The target is a bacterial acylphosphatase.

Target sequence: MTRRARVAADHRPEAVPNSTDEKNLSVPVRAYRVTGRVQGVGFRWFTSRAAKELGVSGTVYNHSDGSVRVHARGALALLDQLETIIARGPVAGKVEAVERVEPSQTVKADGFRIQRTP

Starting nanobody sequence, numbered sequentially rather than by an antibody scheme: QVQLVESGGGLVQAGDSLTLSCAASGRTSSIKYVGWFRQHPGKEREFVASILASFGATYYADSVKGRFTISRDDVKNMVYLQMNSLKPEDTAVYYCAATDRVISTLSPDGFDYWGQGTQVTVSS

The predicted pose of the binder on its target:
């Protein structure tokens, strides 16, 4: 079991609602700010491959502050696995922290993509 | 096709350890997930532990975290479940399961190949 580098955020909010639209909105979503030597080391490709293997939707992109940002949508157990993989990171990188942050974009159930830096 | 055969079940006392083995044969190179499930008398199968083949990431049900360890030996096509500090509530039939598909959940529906099960009984 690979140990996570750092998790700064509290537990995720409780999912609620029970309608079709509310069920789609209630599917867990997490956002991460990943810091360390994480840009230019294959981190986005590494994350995308892991998310696709897990069936997790979302995006990953480099941020101007030097971090990598991840938005991920899926079952909590699969998001937990993705978080563990992200904390380990690719061989060329060195993850110093994985912080759960508030999502800054909507995540659709349409696969996982590498996004250009906004 | 993939065939899975569990072994290592038995009767033990609370506090004991036991190792379950799952031997995989057939077209095993395409397997993406291997997991252990268990079925208590009169209940549905429930998730115990999984390992993602490509990344080696493991995941555990809350009820077994810290006591159970899943591992694999790719050369022998074996997956193991080391069960320590066993409790009477761990009594169940344990199944090895696998899939070669991408899954969006760790429920039984996400797994295509199943072993026959091996009984674990933990007496108090």
């Amino acid at each position: 079991m690979t140990r996570r580098a750092r998790v700064a955020a509290d537990h995720r909010p409780e999912a609620v609602p029970n309608s079709t639209d509310e069920k789609n909105l209630s599917v867990p979503v997490r956002a991460y700010r990943v810091t360390g030597r994480v840009q230019g080391v294959g981190f986005r490709w590494f994350t995308s491959r892991a998310a696709k293997e897990l069936g997790v939707s979302g995006t990953v992109y480099n941020h101007s502050d030097g971090s990598v940002r991840v938005h991920a949508r899926g079952a909590l157990a699969l998001l937990d696995q993705l978080e563990t993989i992200i904390a380990r990171g690719p061989v060329a990188g060195k993850v110093e922290a994985v912080e759960r942050v508030e999502p800054s974009q909507t995540v659709k159930a349409d696969g996982f993509r590498i996004q250009r830096t906004p | 096709q993939v065939q899975l055969v569990e072994s290592g079940g038995g009767l033990v006392q609370a506090g004991d350890s036991l190792t379950l083995s799952c031997a995989a044969s057939g077209r095993t190179s395409s397997i993406k997930y291997v997991g252990w499930f268990r079925q208590h008398p009169g209940k549905e199968r429930e998730f115990v532990a999984s390992i993602l083949a490509s990344f080696g990431a493991t995941y555990y049900a809350d009820s077994v975290k810290g006591r159970f360890t899943i591992s694999r030996d790719d050369v022998k096509n074996m997956v193991y479940l080391q069960m320590n500090s066993l409790k009477p509530e761990d009594t169940a039939v344990y199944y090895c399961a696998a899939t070669d598909r991408v899954i969006s959940t760790l429920s039984p529906d996400g797994f295509d190949y199943w072993g026959q099960g091996t009984q674990v009984t933990v007496s108090s």

All structures and effects on binding here are computed, not measured.

## Step 1: F55Y and S104F

The binder's F55, in CDR2, rests against target F46, R49, A50 and I85, and its backbone hydrogen-bonds to R88. Its S104, in CDR3, grazes target A75 and L78. What would you expect F55Y with S104F to do to binding?

Probably weaken it greatly. The model finds no reliable pose, so contacts cannot tell us which substitution is responsible.

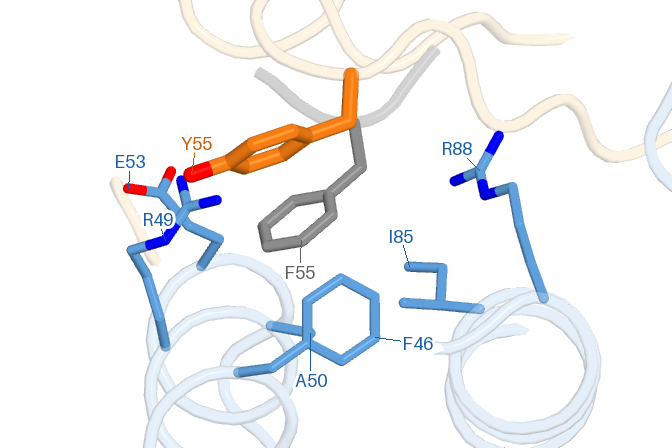
F55Y overlaid on the earlier pose, with the old side chain gray, the new one orange, and target F46, R49, A50 and I85 blue. Here and below, any dashes link polar atoms that lie close in one sampled model; a bond that most other predictions lack is treated as absent in the text.

## Step 2: Y59R

The binder's Y59, in CDR2, lies against target A77, D80 and Q81. How would you characterise the effect of Y59R?

Unfavourable: predicted binding suffers, with no convincing pose. Arginine could in principle pair with target D80, but this helical patch seems to prefer tyrosine's shape.

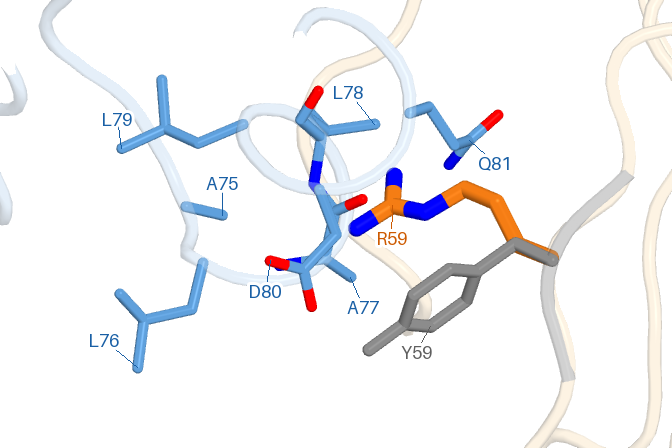
Y59R overlaid on the earlier pose, beside target A77, D80 and Q81.

## Step 3: Y33F and S104Y

The binder's Y33, in CDR1, brushes target E53, L54, L78 and Q81, while its S104 skims A75 and L78. If your budget covers only improvements, does Y33F with S104Y qualify?

It doesn't; predicted binding is about flat, so the starting design stays. In a shifted pose, binder F33 meets target L54, Y104 meets G55, and L106 meets A77. Extra contacts evidently need not add up to a gain.

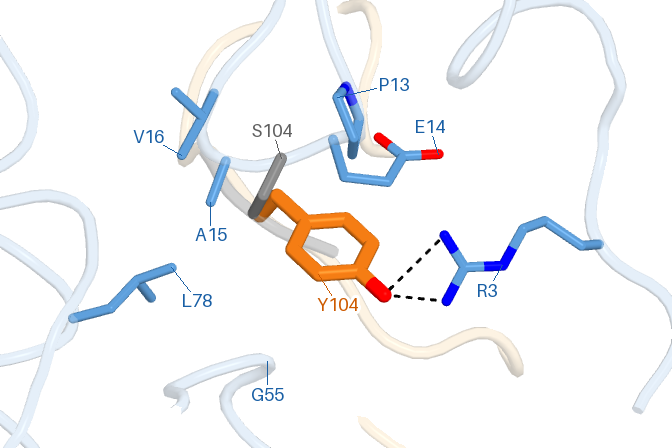
S104Y near target G55 and L78, with the old binder overlaid on the new pose.

## Step 4: Y59L and I103H

Binder Y59 covers target A77, D80 and Q81, and I103, in CDR3, just reaches target L54, G55 and L78. Is the variant with Y59L and I103H stronger than the best design so far?

No, it is predicted to be much weaker and cannot be placed reliably. Losing the tyrosine may hurt again, though a polar histidine near the target's leucines could too.

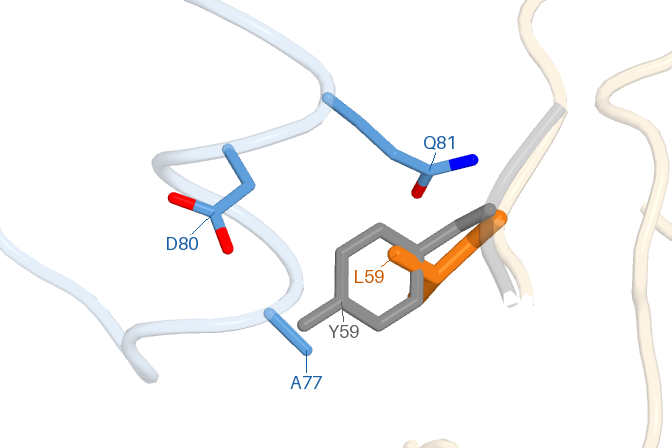
Y59L beside target A77, D80 and Q81.

## Step 5: F55Y and V102Y

Binder F55 sits among target F46, R49, A50 and I85, while V102, in CDR3, skirts target K52 through G55. Do F55Y and V102Y enhance binding?

No, modelled binding is greatly diminished, with no trustworthy pose. The shared substitution with step 1 hints that this largely nonpolar patch dislikes a hydroxyl, but neither step isolates F55Y.

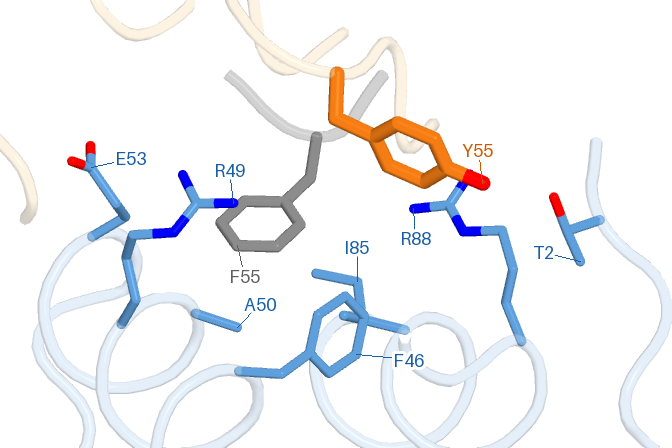
F55Y overlaid on the earlier pose, among target F46, R49, A50 and I85.

## Step 6: V102P

Binder V102 makes only glancing contact with target K52, E53, L54 and G55. What, if anything, should V102P do to binding?

Probably strengthen it, and it is carried forward. The proline itself hardly touches the target, but the pose shifts: binder Y33 settles against target Q81, I103 against L78, and S104 forms a backbone-to-backbone hydrogen bond with L54. Proline restricts the backbone, so it may hold CDR3 in a shape that serves its neighbours.

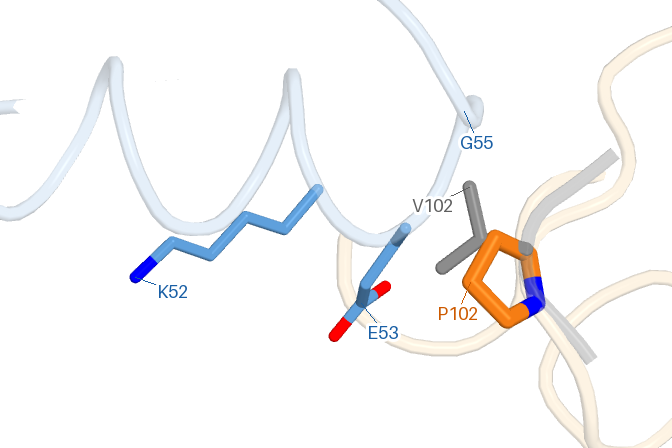
V102P near target K52, E53 and G55, with the old binder overlaid on the new pose.

## Step 7: F55G and S104L

Binder F55 still contacts target F46, R49, A50 and I85, and S104 now has its backbone bond to target L54. How would you describe the effect of F55G with S104L?

Very unfavourable: predicted binding drops sharply, and no dependable pose emerges. Glycine removes the whole ring, a likely cost, although the leucine may contribute.

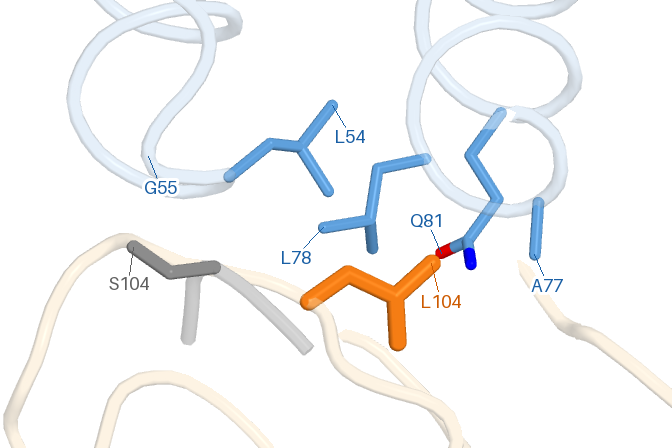
S104L overlaid on the earlier pose, near target L54, G55 and L78.

## Step 8: Y59A and T105P

Binder Y59 leans on target A77, D80 and Q81, while T105, in CDR3, grazes target L78. Would Y59A with T105P earn a place on a shortlist of improvements?

It wouldn't; predicted binding goes down. Binder A59 keeps only target Q81, and P105 meets A75 and L78. The shifted pose gives binder Y33, F55 and A57 new contacts, but I103 and L106 lose their packing against target L78, and the S104 backbone bond breaks. Those losses, along with the missing ring, plausibly outweigh the gains.

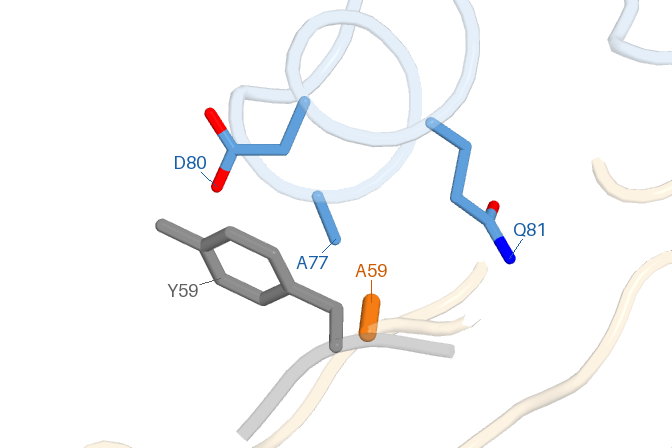
Y59A beside target A77, D80 and Q81.

## Step 9: T105S and D109N

In the binder's CDR3, T105 scarcely reaches target L78 and D109 has no lasting contact. Do T105S and D109N make a stronger binder than the best design so far?

No, the prediction is roughly equivalent, and neither is kept. The pose moves, but both positions remain peripheral, which probably explains their tolerance of mild changes.

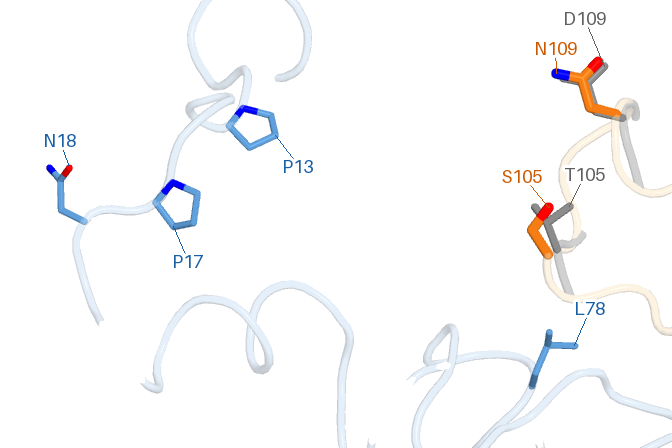
T105S and D109N with target P13, P17, N18 and L78.

## Step 10: A57I and Y59M

In the binder's CDR2, A57 touches target I85, and Y59 spans A77, D80 and Q81. Is binding enhanced by A57I with Y59M?

No, it is predicted to fall steeply. As the pose shifts, binder I57 reaches target Q81 as well as I85, but M59 keeps only A77, which binder L106 lets go. Flexible methionine may be a poor replacement for a broad ring, though the isoleucine's share is unknown.

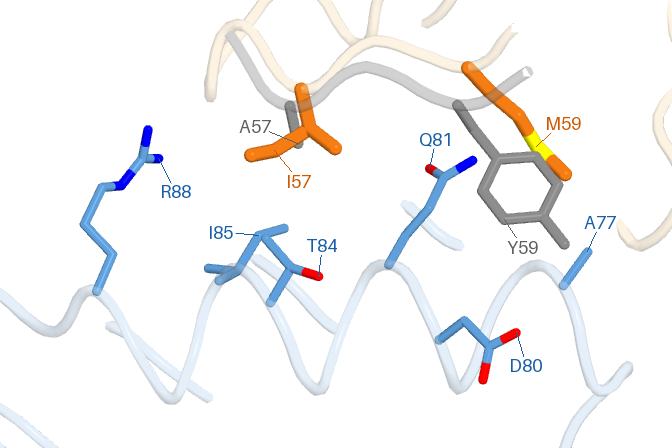
A57I and Y59M with target A77, D80, Q81 and I85.

## Step 11: F55V and Y59F

Binder F55 lies against target F46, R49, A50 and I85, and Y59 against A77, D80 and Q81. What would you expect from F55V with Y59F?

Probably weaker binding. Binder V55 retains only target F46 and A50, while F59 slides to Q81, T84 and I85. Binder L52 and S54 pick up target E53, but Y33's packing and S104's backbone bond are lost. Valine may be too small, and tyrosine's hydroxyl may help position the ring at 59.

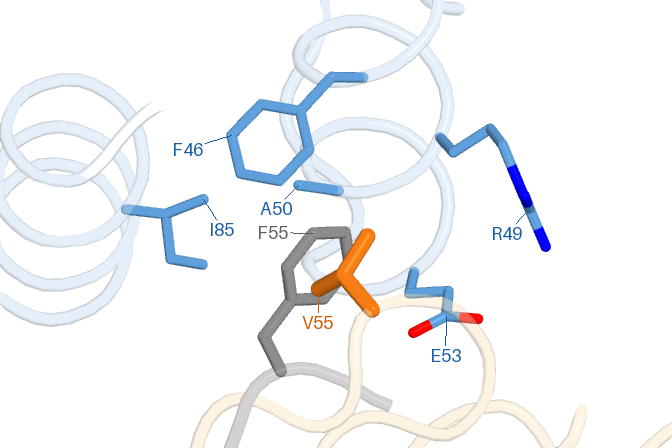
F55V among target F46, R49, A50 and I85.

## Step 12: L52R and I103T

Binder L52, in CDR2, presses on target L54. Binder I103 contacts target L54 and L78 and shares a backbone hydrogen bond with E53. If only gains are worth paying for, does L52R with I103T qualify?

It doesn't; computed binding plunges, leaving no credible pose. Both substitutions bring polar groups toward target L54, which probably favours hydrophobic company.

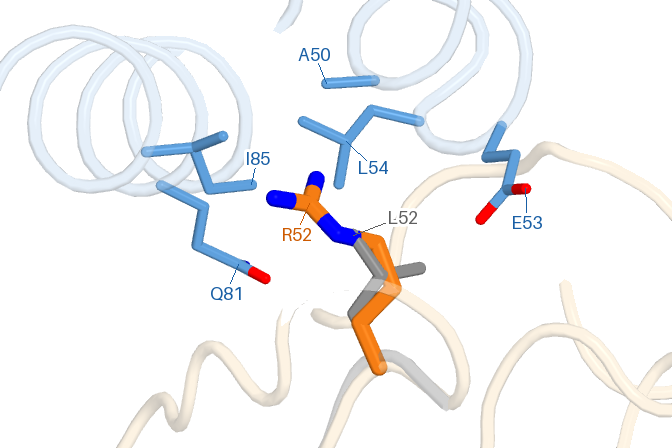
L52R overlaid on the earlier pose, near target E53, L54 and I85.

## Step 13: S50R

Binder S50, in CDR2, lightly touches target Q81. Is the S50R variant stronger than the best design so far?

No, it is predicted to be far weaker, and its placement is uncertain. There may simply be no room here for a long, charged side chain.

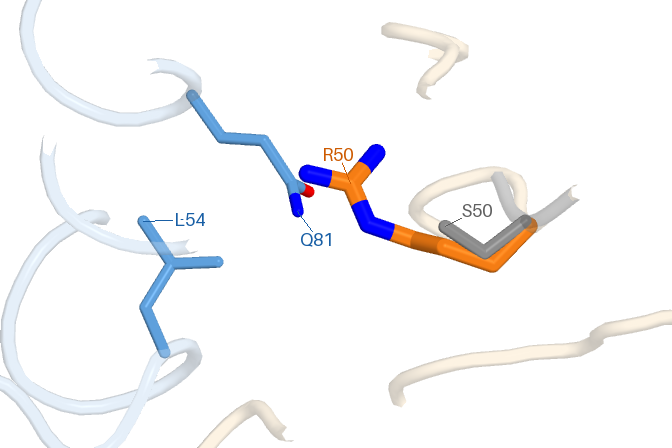
S50R overlaid on the earlier pose, beside target L54 and Q81.

## Step 14: A57V and I103P

Binder A57 touches target I85, while I103 lies on target L54 and L78 and bonds to the backbone of E53. Do A57V and I103P enhance binding?

Yes, predicted binding is greatly enhanced, and both join V102P. In the shifted pose, binder V57 spans target Q81, T84 and I85, while P103 keeps only L54. Valine may fill space along the helix, and a second proline may stiffen CDR3 enough to offset its lost contacts. The credit cannot be divided.

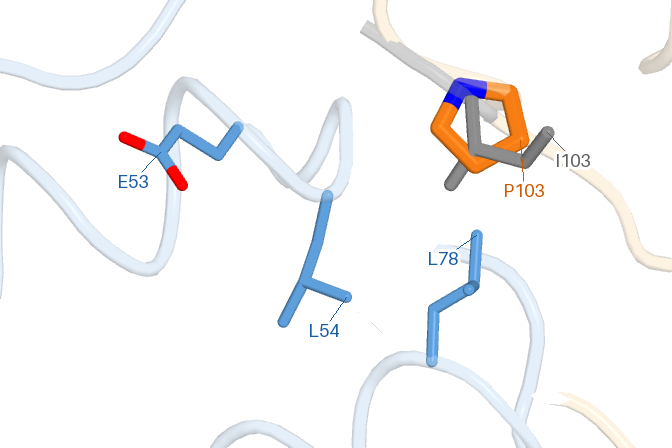
I103P with target E53, L54 and L78.

## Step 15: F55I and P103K

Binder F55 nestles among target F46, R49, A50 and I85, with its backbone bonded to R88, and P103 rests on target L54. How would you judge F55I with P103K?

Strongly unfavourable: modelled binding suffers badly, without a reliable pose. A branched chain may not replace the flat ring, and lysine both frees the loop and brings charge near a leucine.

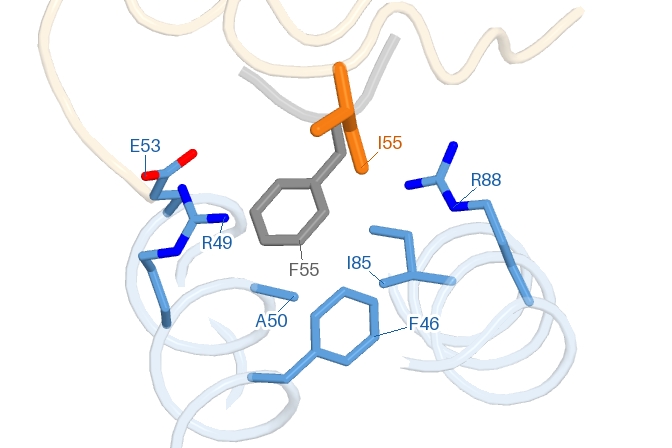
F55I overlaid on the earlier pose, among target F46, R49, A50 and I85.

## Step 16: L52I and P102N

Binder L52 contacts target L54, and P102 skims target K52 through G55. What are L52I and P102N likely to do to binding?

Probably weaken it greatly. Binder I52 adds target Q81, and N102 touches G55 and hydrogen-bonds to the K52 backbone. But binder Y33 trades target Q81 for L54, while P103's packing and S104's backbone bond with L54 disappear. This fits a role for P102 in shaping the loop, although L52I could share the blame.

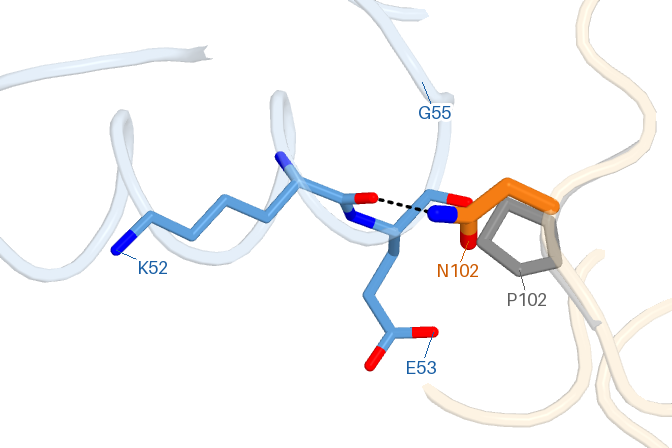
P102N near target K52, E53 and G55, with the old binder overlaid on the new pose.

## Step 17: S104T and L106I

In CDR3, binder S104 bonds to the backbone of target L54, and L106 sits against target A77 and L78. How would you characterise S104T with L106I?

Favourable: predicted binding improves, and both are kept. Binder T104 preserves the backbone bond and adds contact with target G55, while I106 keeps only A77. Threonine's extra methyl may tighten the fit, but neither substitution is tested alone.

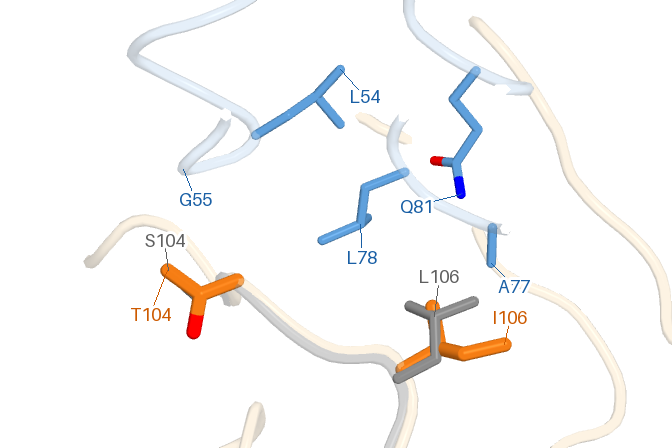
S104T and L106I with target L54, G55, A77 and L78.

## What this target wants

The best design overall carries A57V, V102P, I103P, S104T and L106I. It is predicted to bind far better than the start, with a confidently modelled interface.

Final sequence: QVQLVESGGGLVQAGDSLTLSCAASGRTSSIKYVGWFRQHPGKEREFVASILASFGVTYYADSVKGRFTISRDDVKNMVYLQMNSLKPEDTAVYYCAATDRPPTTISPDGFDYWGQGTQVTVSS

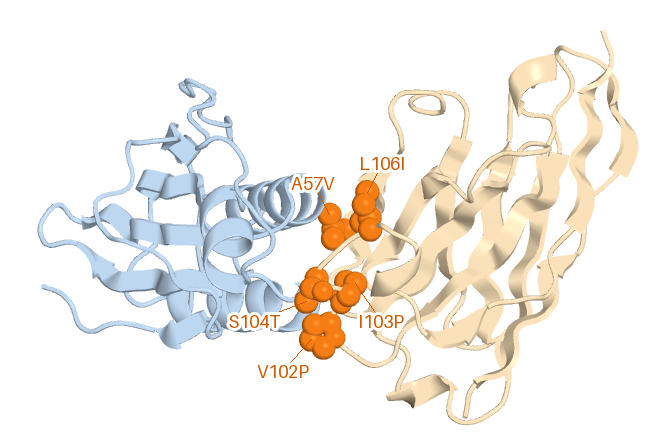
The final complex, with the target pale blue, the binder pale orange and the substituted side chains as orange spheres.

The predictions favour two aromatic anchors in the binder's CDR2. F55 covers target F46, R49, A50, E53 and I85, while Y59 lies along target A77, D80 and Q81 and hydrogen-bonds to D80. Modest hydrophobic side chains support them: binder L52 on target L54, and V57 on T84 and I85. Binder Y33 and S54 add hydrogen bonds to target Q81 and E53, respectively.

In CDR3, the predictions favour prolines at 102 and 103, a threonine at 104 whose backbone pairs with target L54, and a hydrophobic residue at 106 against target A77.

They argue against replacing either anchor, since every variant that does so fares worse, although most carry a second substitution. They also discourage arginine at binder position 50 and, less conclusively, polar or charged side chains at binder positions 52 and 103.